User: The target is ribonuclease P protein component from a Zetaproteobacteria bacterium.

Target sequence: MKHSFPVSRRLRRKEDFSALRSGHRIQGRLLVLVYRKNNVGFPRLGMAVSRKFGSAVARNRLKRLIREQFRLRQHELPACDILIFPRRHADIQSDFIHDLDVLFSRLSDRLRGV

Starting minibinder: MPSIEEEILEIFKALLDLAKQAEGEDAKFVIELFKRLARIFAESGAFGEPGAEEIEELQDDIDMLEFMLEFDEDEEDEQ

The predicted pose of the binder on its target:
Amino acid sequence: MKHSFPVSRRLRRKEDFSALRSGHRIQGRLLVLVYRKNNVGFPRLGMAVSRKFGSAVARNRLKRLIREQFRLRQHELPACDILIFPRRHADIQSDFIHDLDVLFSRLSDRLRGV
Amino acid sequence: MPSIEEEILEIFKALLDLAKQAEGEDAKFVIELFKRLARIFAESGAFGEPGAEEIEELQDDIDMLEFMLEFDEDEEDEQ
């Protein structure tokens, strides 16, 4: 891929994260997705992978998986801010890719209206 | 009649709601209070019943809020 995850598609501001504290929630088996419609017209991604998840290597691997799935699907996603974080008992050896696929599909379905 | 376990679950839900409304040091205080109470109840066995999954969801949300309070710049492996 010639482009990394561009800055315009990232949640960077504290205020943007704070707005998601009460956003709409989609519960996955391993991950939670919280979202809120935005005014910028395209999806933006934030991640909350705390040190409780595991080592720096484990956290970075999960972040890369999430970013890659978002990058691959971003043209299908609605214009909302998205926060993804692991459930407390998820571990790095889990099949996050399937869980991510389900979460993004459910998000897309919810904002289509029907 | 709500059971003790149901009443405890409502207390945790209220603490989560307070953590979402609070800012700065107040939010840190509520988050720490939640975590200490959750530990005490886990050690006592109070959540060995049908409410355990719901408590886990609340704990997941508390961890997310804690992260947001300490959020900084992107980490070194972002690129």

All structures and outcomes here are computational predictions, not measurements. What does p.Phe71Met do in the binder?

Advisor: It scores level with the starting design, which remains the incumbent. Methionine rests against target Phe17 as phenylalanine does, so a flexible hydrophobic side chain seems adequate at this loop position.

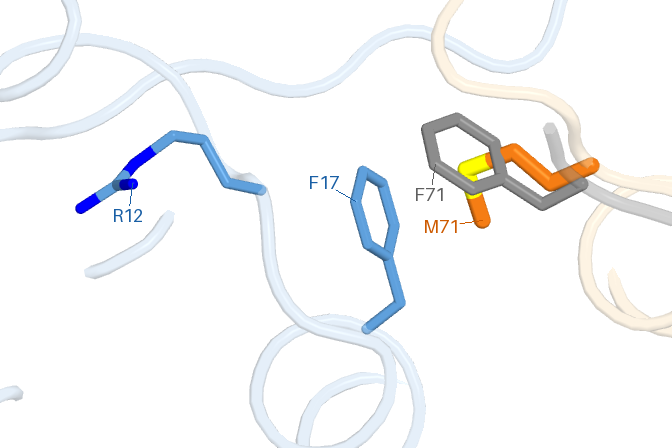
The binder's p.Phe71Met, with the old side chain gray, the new one orange, and target Arg12 and Phe17 blue. Throughout, dashed lines are the polar contacts of just the one model drawn; the text follows the consensus of the predictions, so the two can differ.

User: What about p.Met68Leu?

Advisor: This variant is a better predicted binder and becomes the incumbent. In the binder's third helix, methionine contacts target Phe17 and Arg21, whereas leucine keeps only Phe17. Its compact, branched shape may fit the ring better, though no new contact explains the gain.

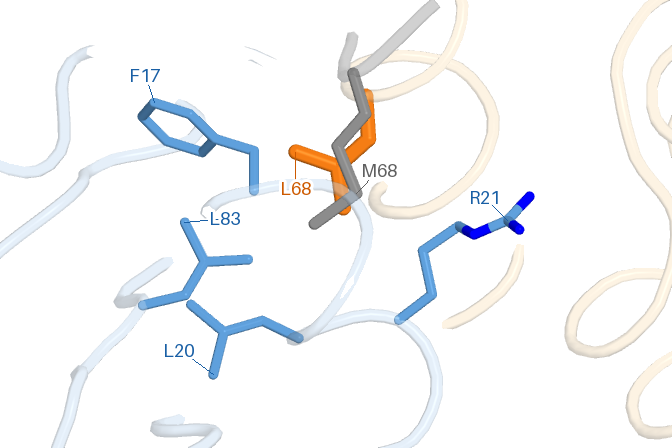
Change p.Met68Leu beside target Phe17, Leu20, Arg21 and Leu83.

User: And p.Glu56Ser?

Advisor: Predicted affinity is about the same, so the incumbent stays. This third-helix position trades a salt bridge with target Arg87 for glancing contact with Arg87 and His89, suggesting that the bridge is dispensable.

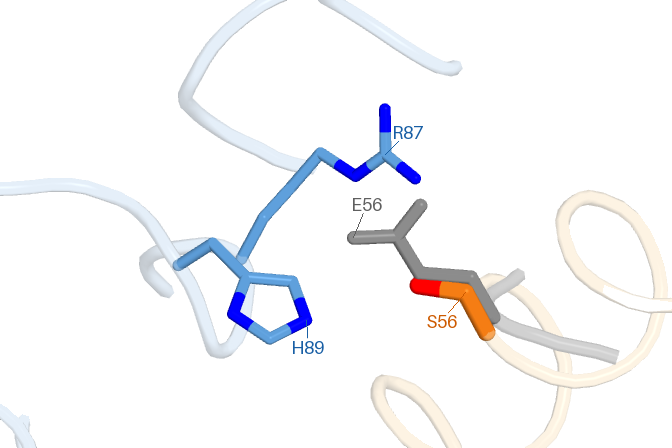
Change p.Glu56Ser with target Arg87 and His89.

User: How does p.Lys20His fare?

Advisor: It scores below the incumbent. Lysine, in the first helix, only grazes target Arg21, while histidine lies against it and forms backbone hydrogen bonds. Binder Asp72 also gains contact with target Lys14, but binder Ala22 loses its backbone hydrogen bond to Arg21. These contacts do not clearly explain the decline.

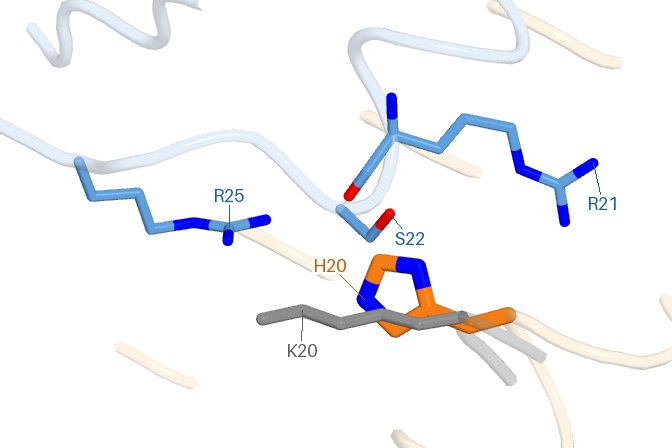
Change p.Lys20His near target Arg21, Ser22 and Arg25.

User: What happens with p.Phe67Trp?

Advisor: It is expected to enhance affinity and is carried forward. Phenylalanine, on the third helix, contacts target Ala48, Val49 and Ser50. Tryptophan gives up Val49 but reaches target Phe17 and Met47, so its larger ring probably covers more nonpolar surface. Binder Phe71 also picks up target Arg12.

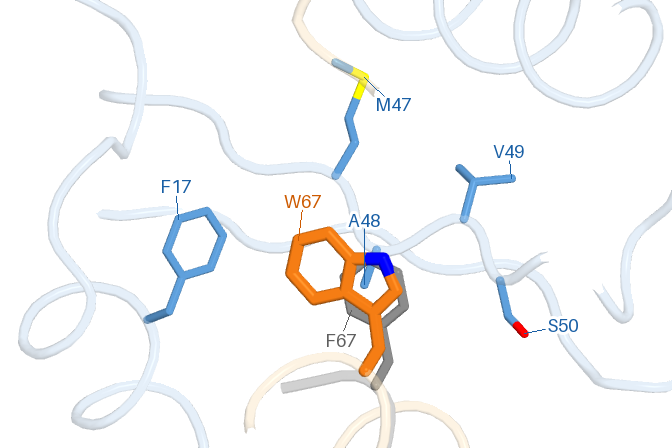
Change p.Phe67Trp against target Phe17 and Met47 through Ser50.

User: What about p.Ala22Asp + p.Asp60Gly?

Advisor: The pair scores far below the incumbent, and no reliable binding arrangement emerges. Beforehand, binder Ala22, in a loop, hydrogen-bonds through its backbone to target Arg21, while third-helix Asp60 forms a salt bridge with target Arg87 and a hydrogen bond to the Arg88 backbone. Glycine would remove that side chain and might loosen the helix, but neither change is isolated.

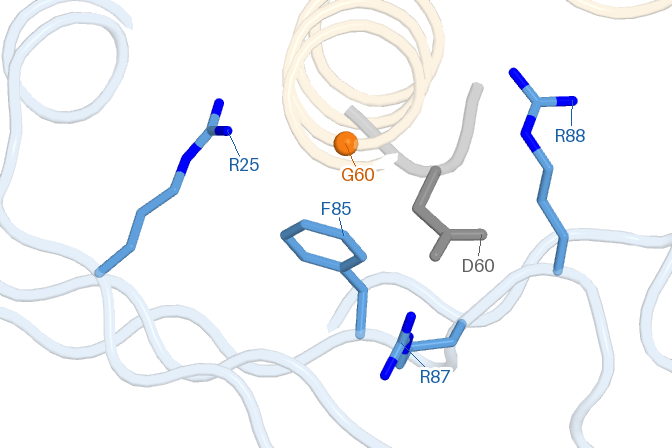
Change p.Asp60Gly with target Arg25, Phe85, Arg87 and Arg88.

User: And p.Trp67Gln?

Advisor: This is a far poorer predicted binder. Glutamine touches target Ala48, Val49 and Ser50 but misses Phe17 and Met47. The binder shifts, gaining a salt bridge from its Glu70 to target Arg51 and losing the one from its Glu66 to target Lys52. A polar amide apparently cannot replace the broad ring.

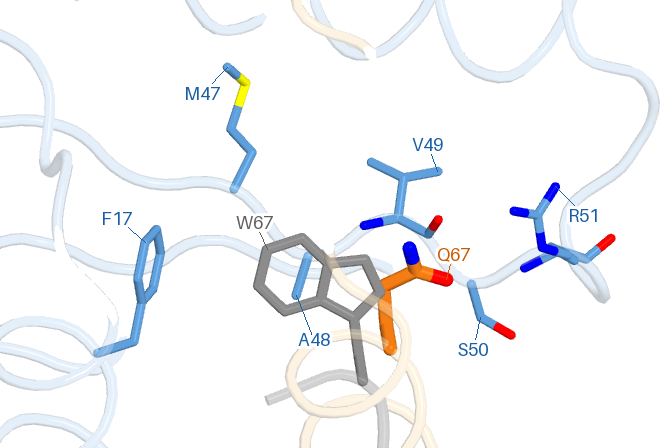
Change p.Trp67Gln beside target Phe17 and Met47 through Arg51.

User: How about p.Trp67Ala?

Advisor: It too scores far below the incumbent. Alanine contacts the same target loop as glutamine, again missing Phe17 and Met47, and the binder moves. Since polar and small nonpolar replacements both fare badly, lost aromatic bulk is the likely common cause.

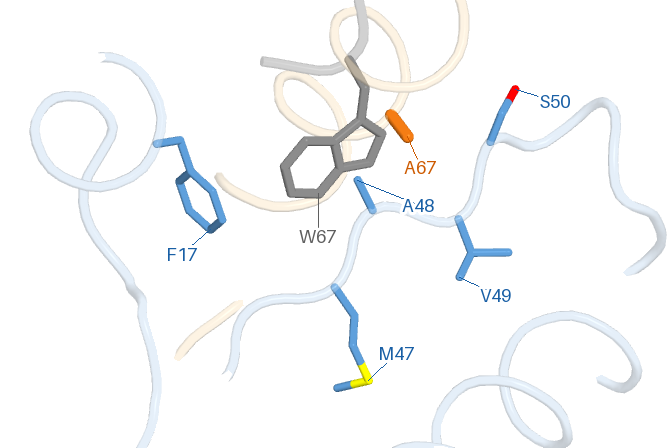
Change p.Trp67Ala beside target Phe17 and Met47 through Ser50.

User: What does p.Phe71Ile + p.Asp72Glu do?

Advisor: It is expected to reduce affinity sharply. Isoleucine keeps target Phe17 but loses Arg12, and glutamate reaches target Lys14 where aspartate has no lasting partner. The binder also repositions. Isoleucine's branching near the backbone may suit this loop poorly, but either change could be responsible.

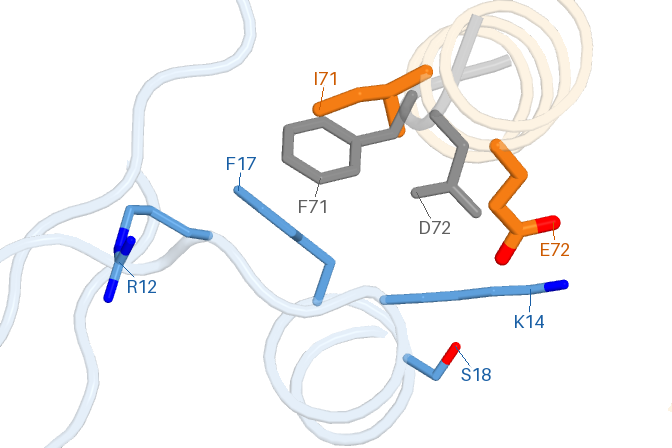
Changes p.Phe71Ile + p.Asp72Glu with target Arg12, Lys14 and Phe17.

User: And p.Met64Arg?

Advisor: The variant scores far below the incumbent. Methionine, on the third helix, sits against Leu83 and Phe85 on a target strand. Arginine keeps both and adds a hydrogen bond to the backbone of target Leu20, which probably cannot repay the cost of burying a charge in this hydrophobic patch.

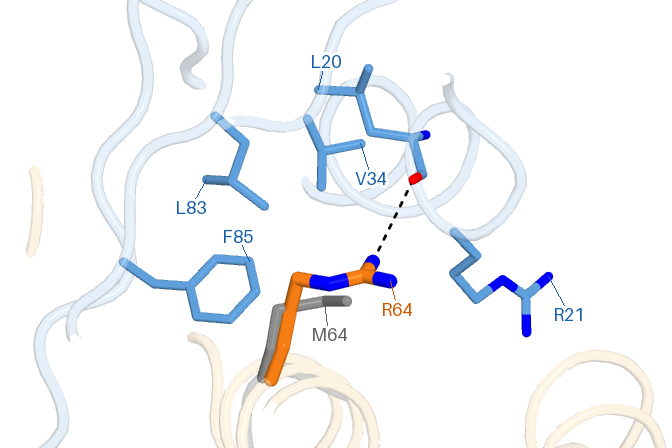
Change p.Met64Arg among target Leu20, Val34, Leu83 and Phe85.

User: What does p.Glu56Ser do on the present incumbent?

Advisor: This time it gives a better predicted binder and is kept. Serine now replaces the salt bridge to target Arg87 with a hydrogen bond, and binder Gln79 gains a backbone hydrogen bond to target Arg67. The binder has acquired Trp67 since the earlier attempt, so the benefit seems to depend on context.

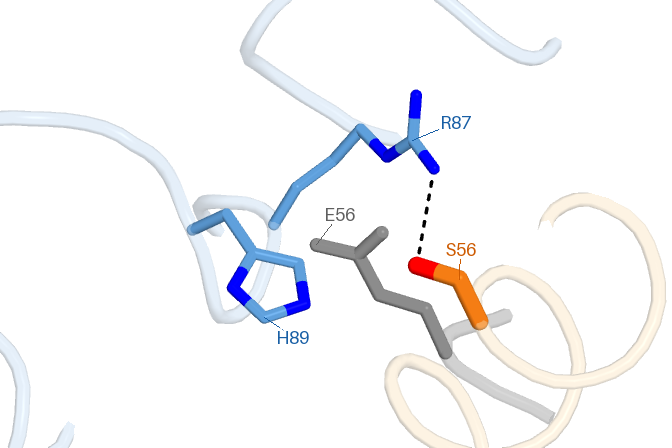
Change p.Glu56Ser next to target Arg87 and His89.

User: How does p.Phe71Arg fare?

Advisor: A large reduction in affinity is expected. In the incumbent, phenylalanine lies against target Arg13, Lys14 and Phe17. Arginine retains only Phe17, and binder Gln79 loses its contacts with target Phe17 and Met47. Positive charge is probably unwelcome beside this basic stretch.

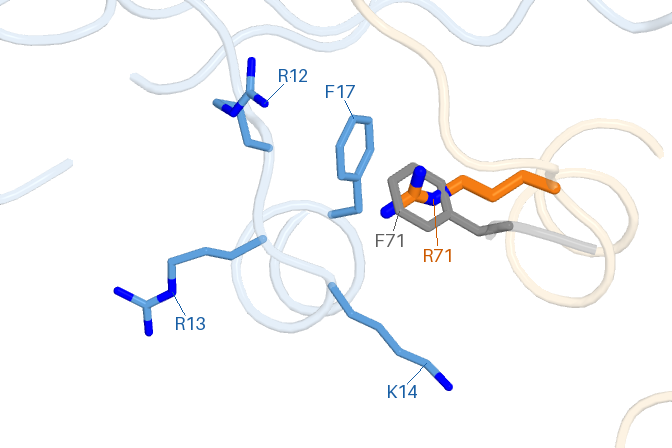
Change p.Phe71Arg with target Arg12, Arg13, Lys14 and Phe17.

User: What about p.Glu66Asp?

Advisor: It is a poorer predicted binder. Glutamate reaches from the third helix to form a salt bridge with target Lys52, whereas aspartate, one carbon shorter, finds no stable partner. Binder Ala22 and Gln79 lose contacts too. Reach appears to matter as well as charge.

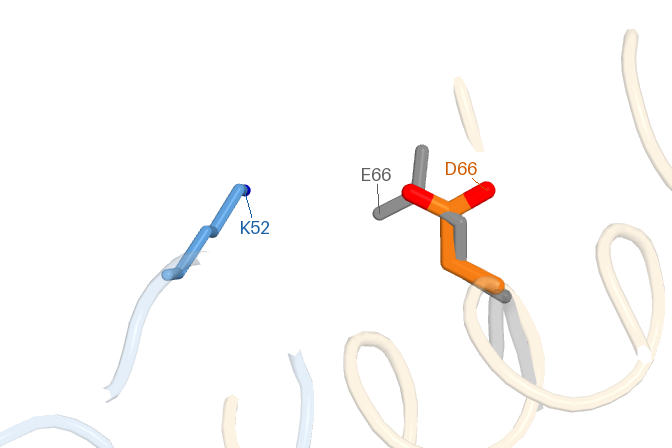
Change p.Glu66Asp and target Lys52.

User: And p.Lys35Glu + p.Glu57Gln?

Advisor: Together they score above the incumbent and are carried forward. Lysine, in the second helix, sits near the like-charged target Lys52, while its glutamate replacement forms a salt bridge with target Arg88. Third-helix position 57 keeps its backbone hydrogen bond to target Arg25 and its contact with Gln27. Binder Glu75 gains a bridge to target Lys63, although binder Trp67 loses target Met47 and Ser50. The charge reversal is a plausible explanation, but neither change is tested alone.

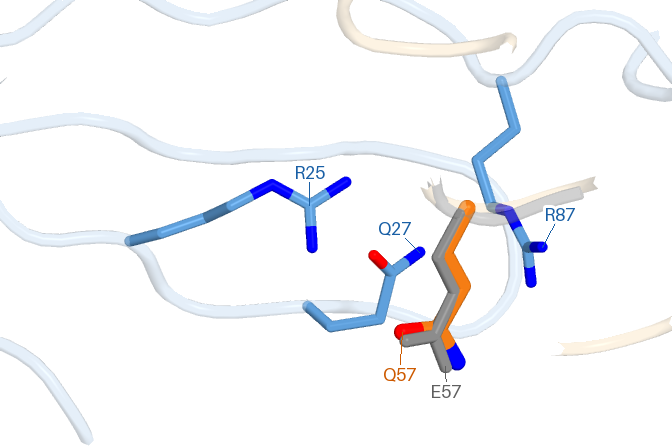
Change p.Glu57Gln near target Arg25, Gln27 and Arg87.

User: What does p.Phe71Arg do in this background?

Advisor: Again it is a far poorer predicted binder. Arginine keeps target Phe17 and hydrogen-bonds to the Arg12 backbone, but gives up Arg13 and Lys14. Binder Trp67 recovers its lost contacts, while binder Leu68 loses target Lys14 and Ser18, and the bridge to target Lys63 disappears. This strengthens the inference that positive charge is unsuitable here.

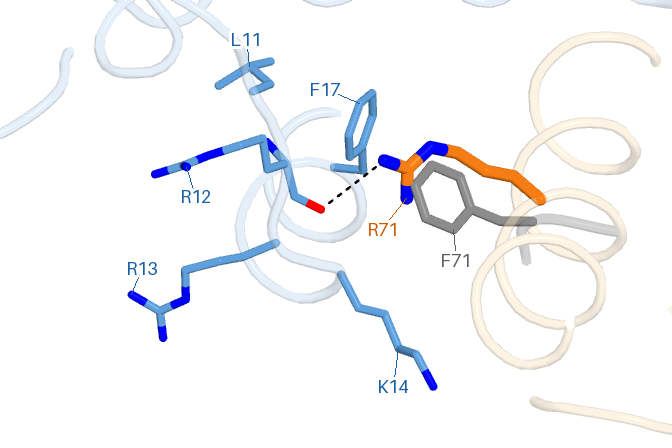
Change p.Phe71Arg beside target Leu11 through Lys14 and Phe17.

User: How about p.Gln79Asp?

Advisor: It is expected to reduce affinity. The binder's terminal glutamine touches target Phe17 and hydrogen-bonds to the Met47 backbone. Aspartate holds no consistent contact, and binder Glu75 and Glu78 lose their bridges to target Lys63. A longer, neutral amide may suit this spot better than another acid.

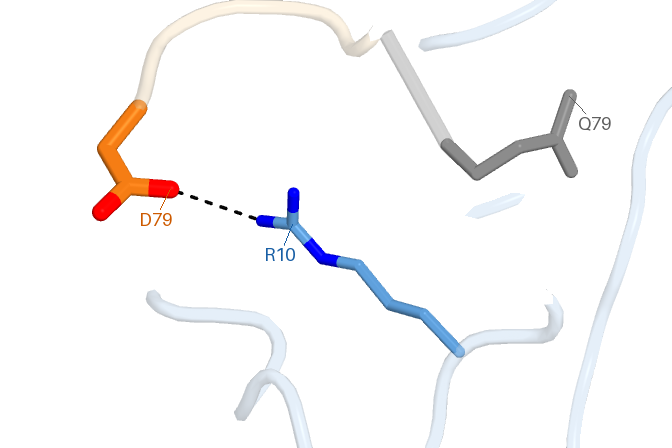
Change p.Gln79Asp with target Arg10, the old binder overlaid on the new pose.

User: What happens with p.Asp61Leu + p.Leu68Met?

Advisor: The pair scores far below the incumbent. Leucine at third-helix position 61 still touches target Arg25 but cannot form aspartate's salt bridge. Binder Leu68 by now contacts target Lys14, Phe17, Ser18 and Arg21, of which methionine keeps Phe17 and Arg21. Among other rearrangements, binder Arg36 approaches the like-charged target Arg25, and binder Glu35 loses its bridge to target Arg88. Either change could contribute.

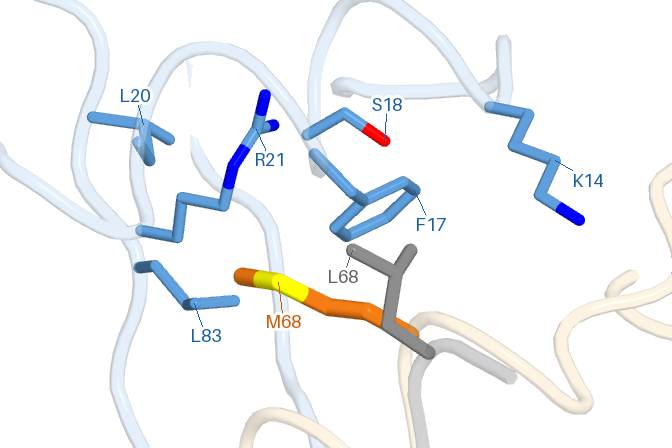
Change p.Leu68Met among target Lys14, Phe17, Ser18, Leu20 and Arg21.

User: And p.Leu68Met alone?

Advisor: It is a poorer predicted binder, though less severely so than the pair. Methionine again loses target Lys14 and Ser18, and the binder's fourth helix loses links to target Lys63 and Arg67. Leucine thus seems the better fit, and the comparison suggests that p.Asp61Leu adds its own cost in the pair.

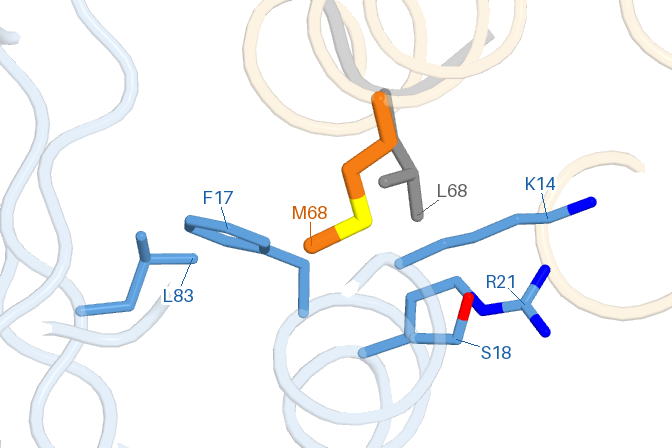
Change p.Leu68Met with target Lys14, Phe17, Ser18 and Arg21.

User: Which design is best overall?

Advisor: The incumbent carrying p.Lys35Glu + p.Glu56Ser + p.Glu57Gln + p.Phe67Trp + p.Met68Leu scores far above the start and has a confidently predicted interface.

Its sequence: MPSIEEEILEIFKALLDLAKQAEGEDAKFVIELFERLARIFAESGAFGEPGAEEISQLQDDIDMLEWLLEFDEDEEDEQ

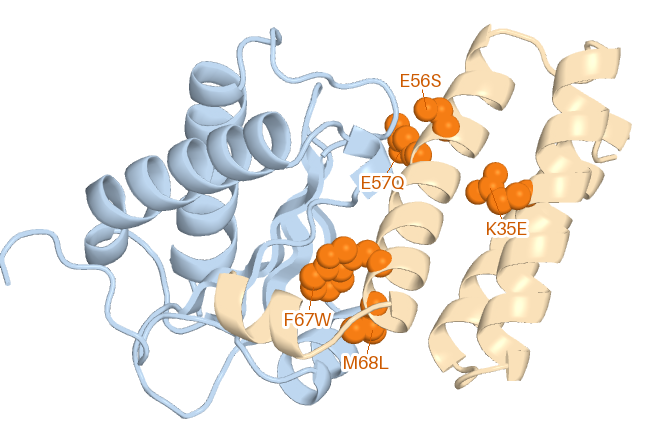
The final complex, target pale blue and binder pale orange, with side chains that differ from the start as orange spheres.

User: What does this target want from a binder?

Advisor: The predictions favor a hydrophobic center bordered by acidic side chains. Binder Met64 covers target Leu83 and Phe85, while binder Trp67, Leu68 and Phe71 gather around target Phe17. Position 67 favors a large aromatic, 68 leucine over methionine, and 71 phenylalanine, with methionine tolerated in the starting background.

Around that center, binder Asp60 pairs with target Arg87, Asp61 with target Arg25, Asp63 and Glu66 with target Lys52, and Glu35 with target Arg88. Acid is not favored everywhere, however: serine at binder position 56 helps once Trp67 is present, and glutamine at 79 scores above aspartate.

The predictions argue against arginine at binder positions 64 and 71, losing the ring at 67, and shortening Glu66. Removing the acids at 60 or 61 also looks risky, though that evidence comes from paired changes.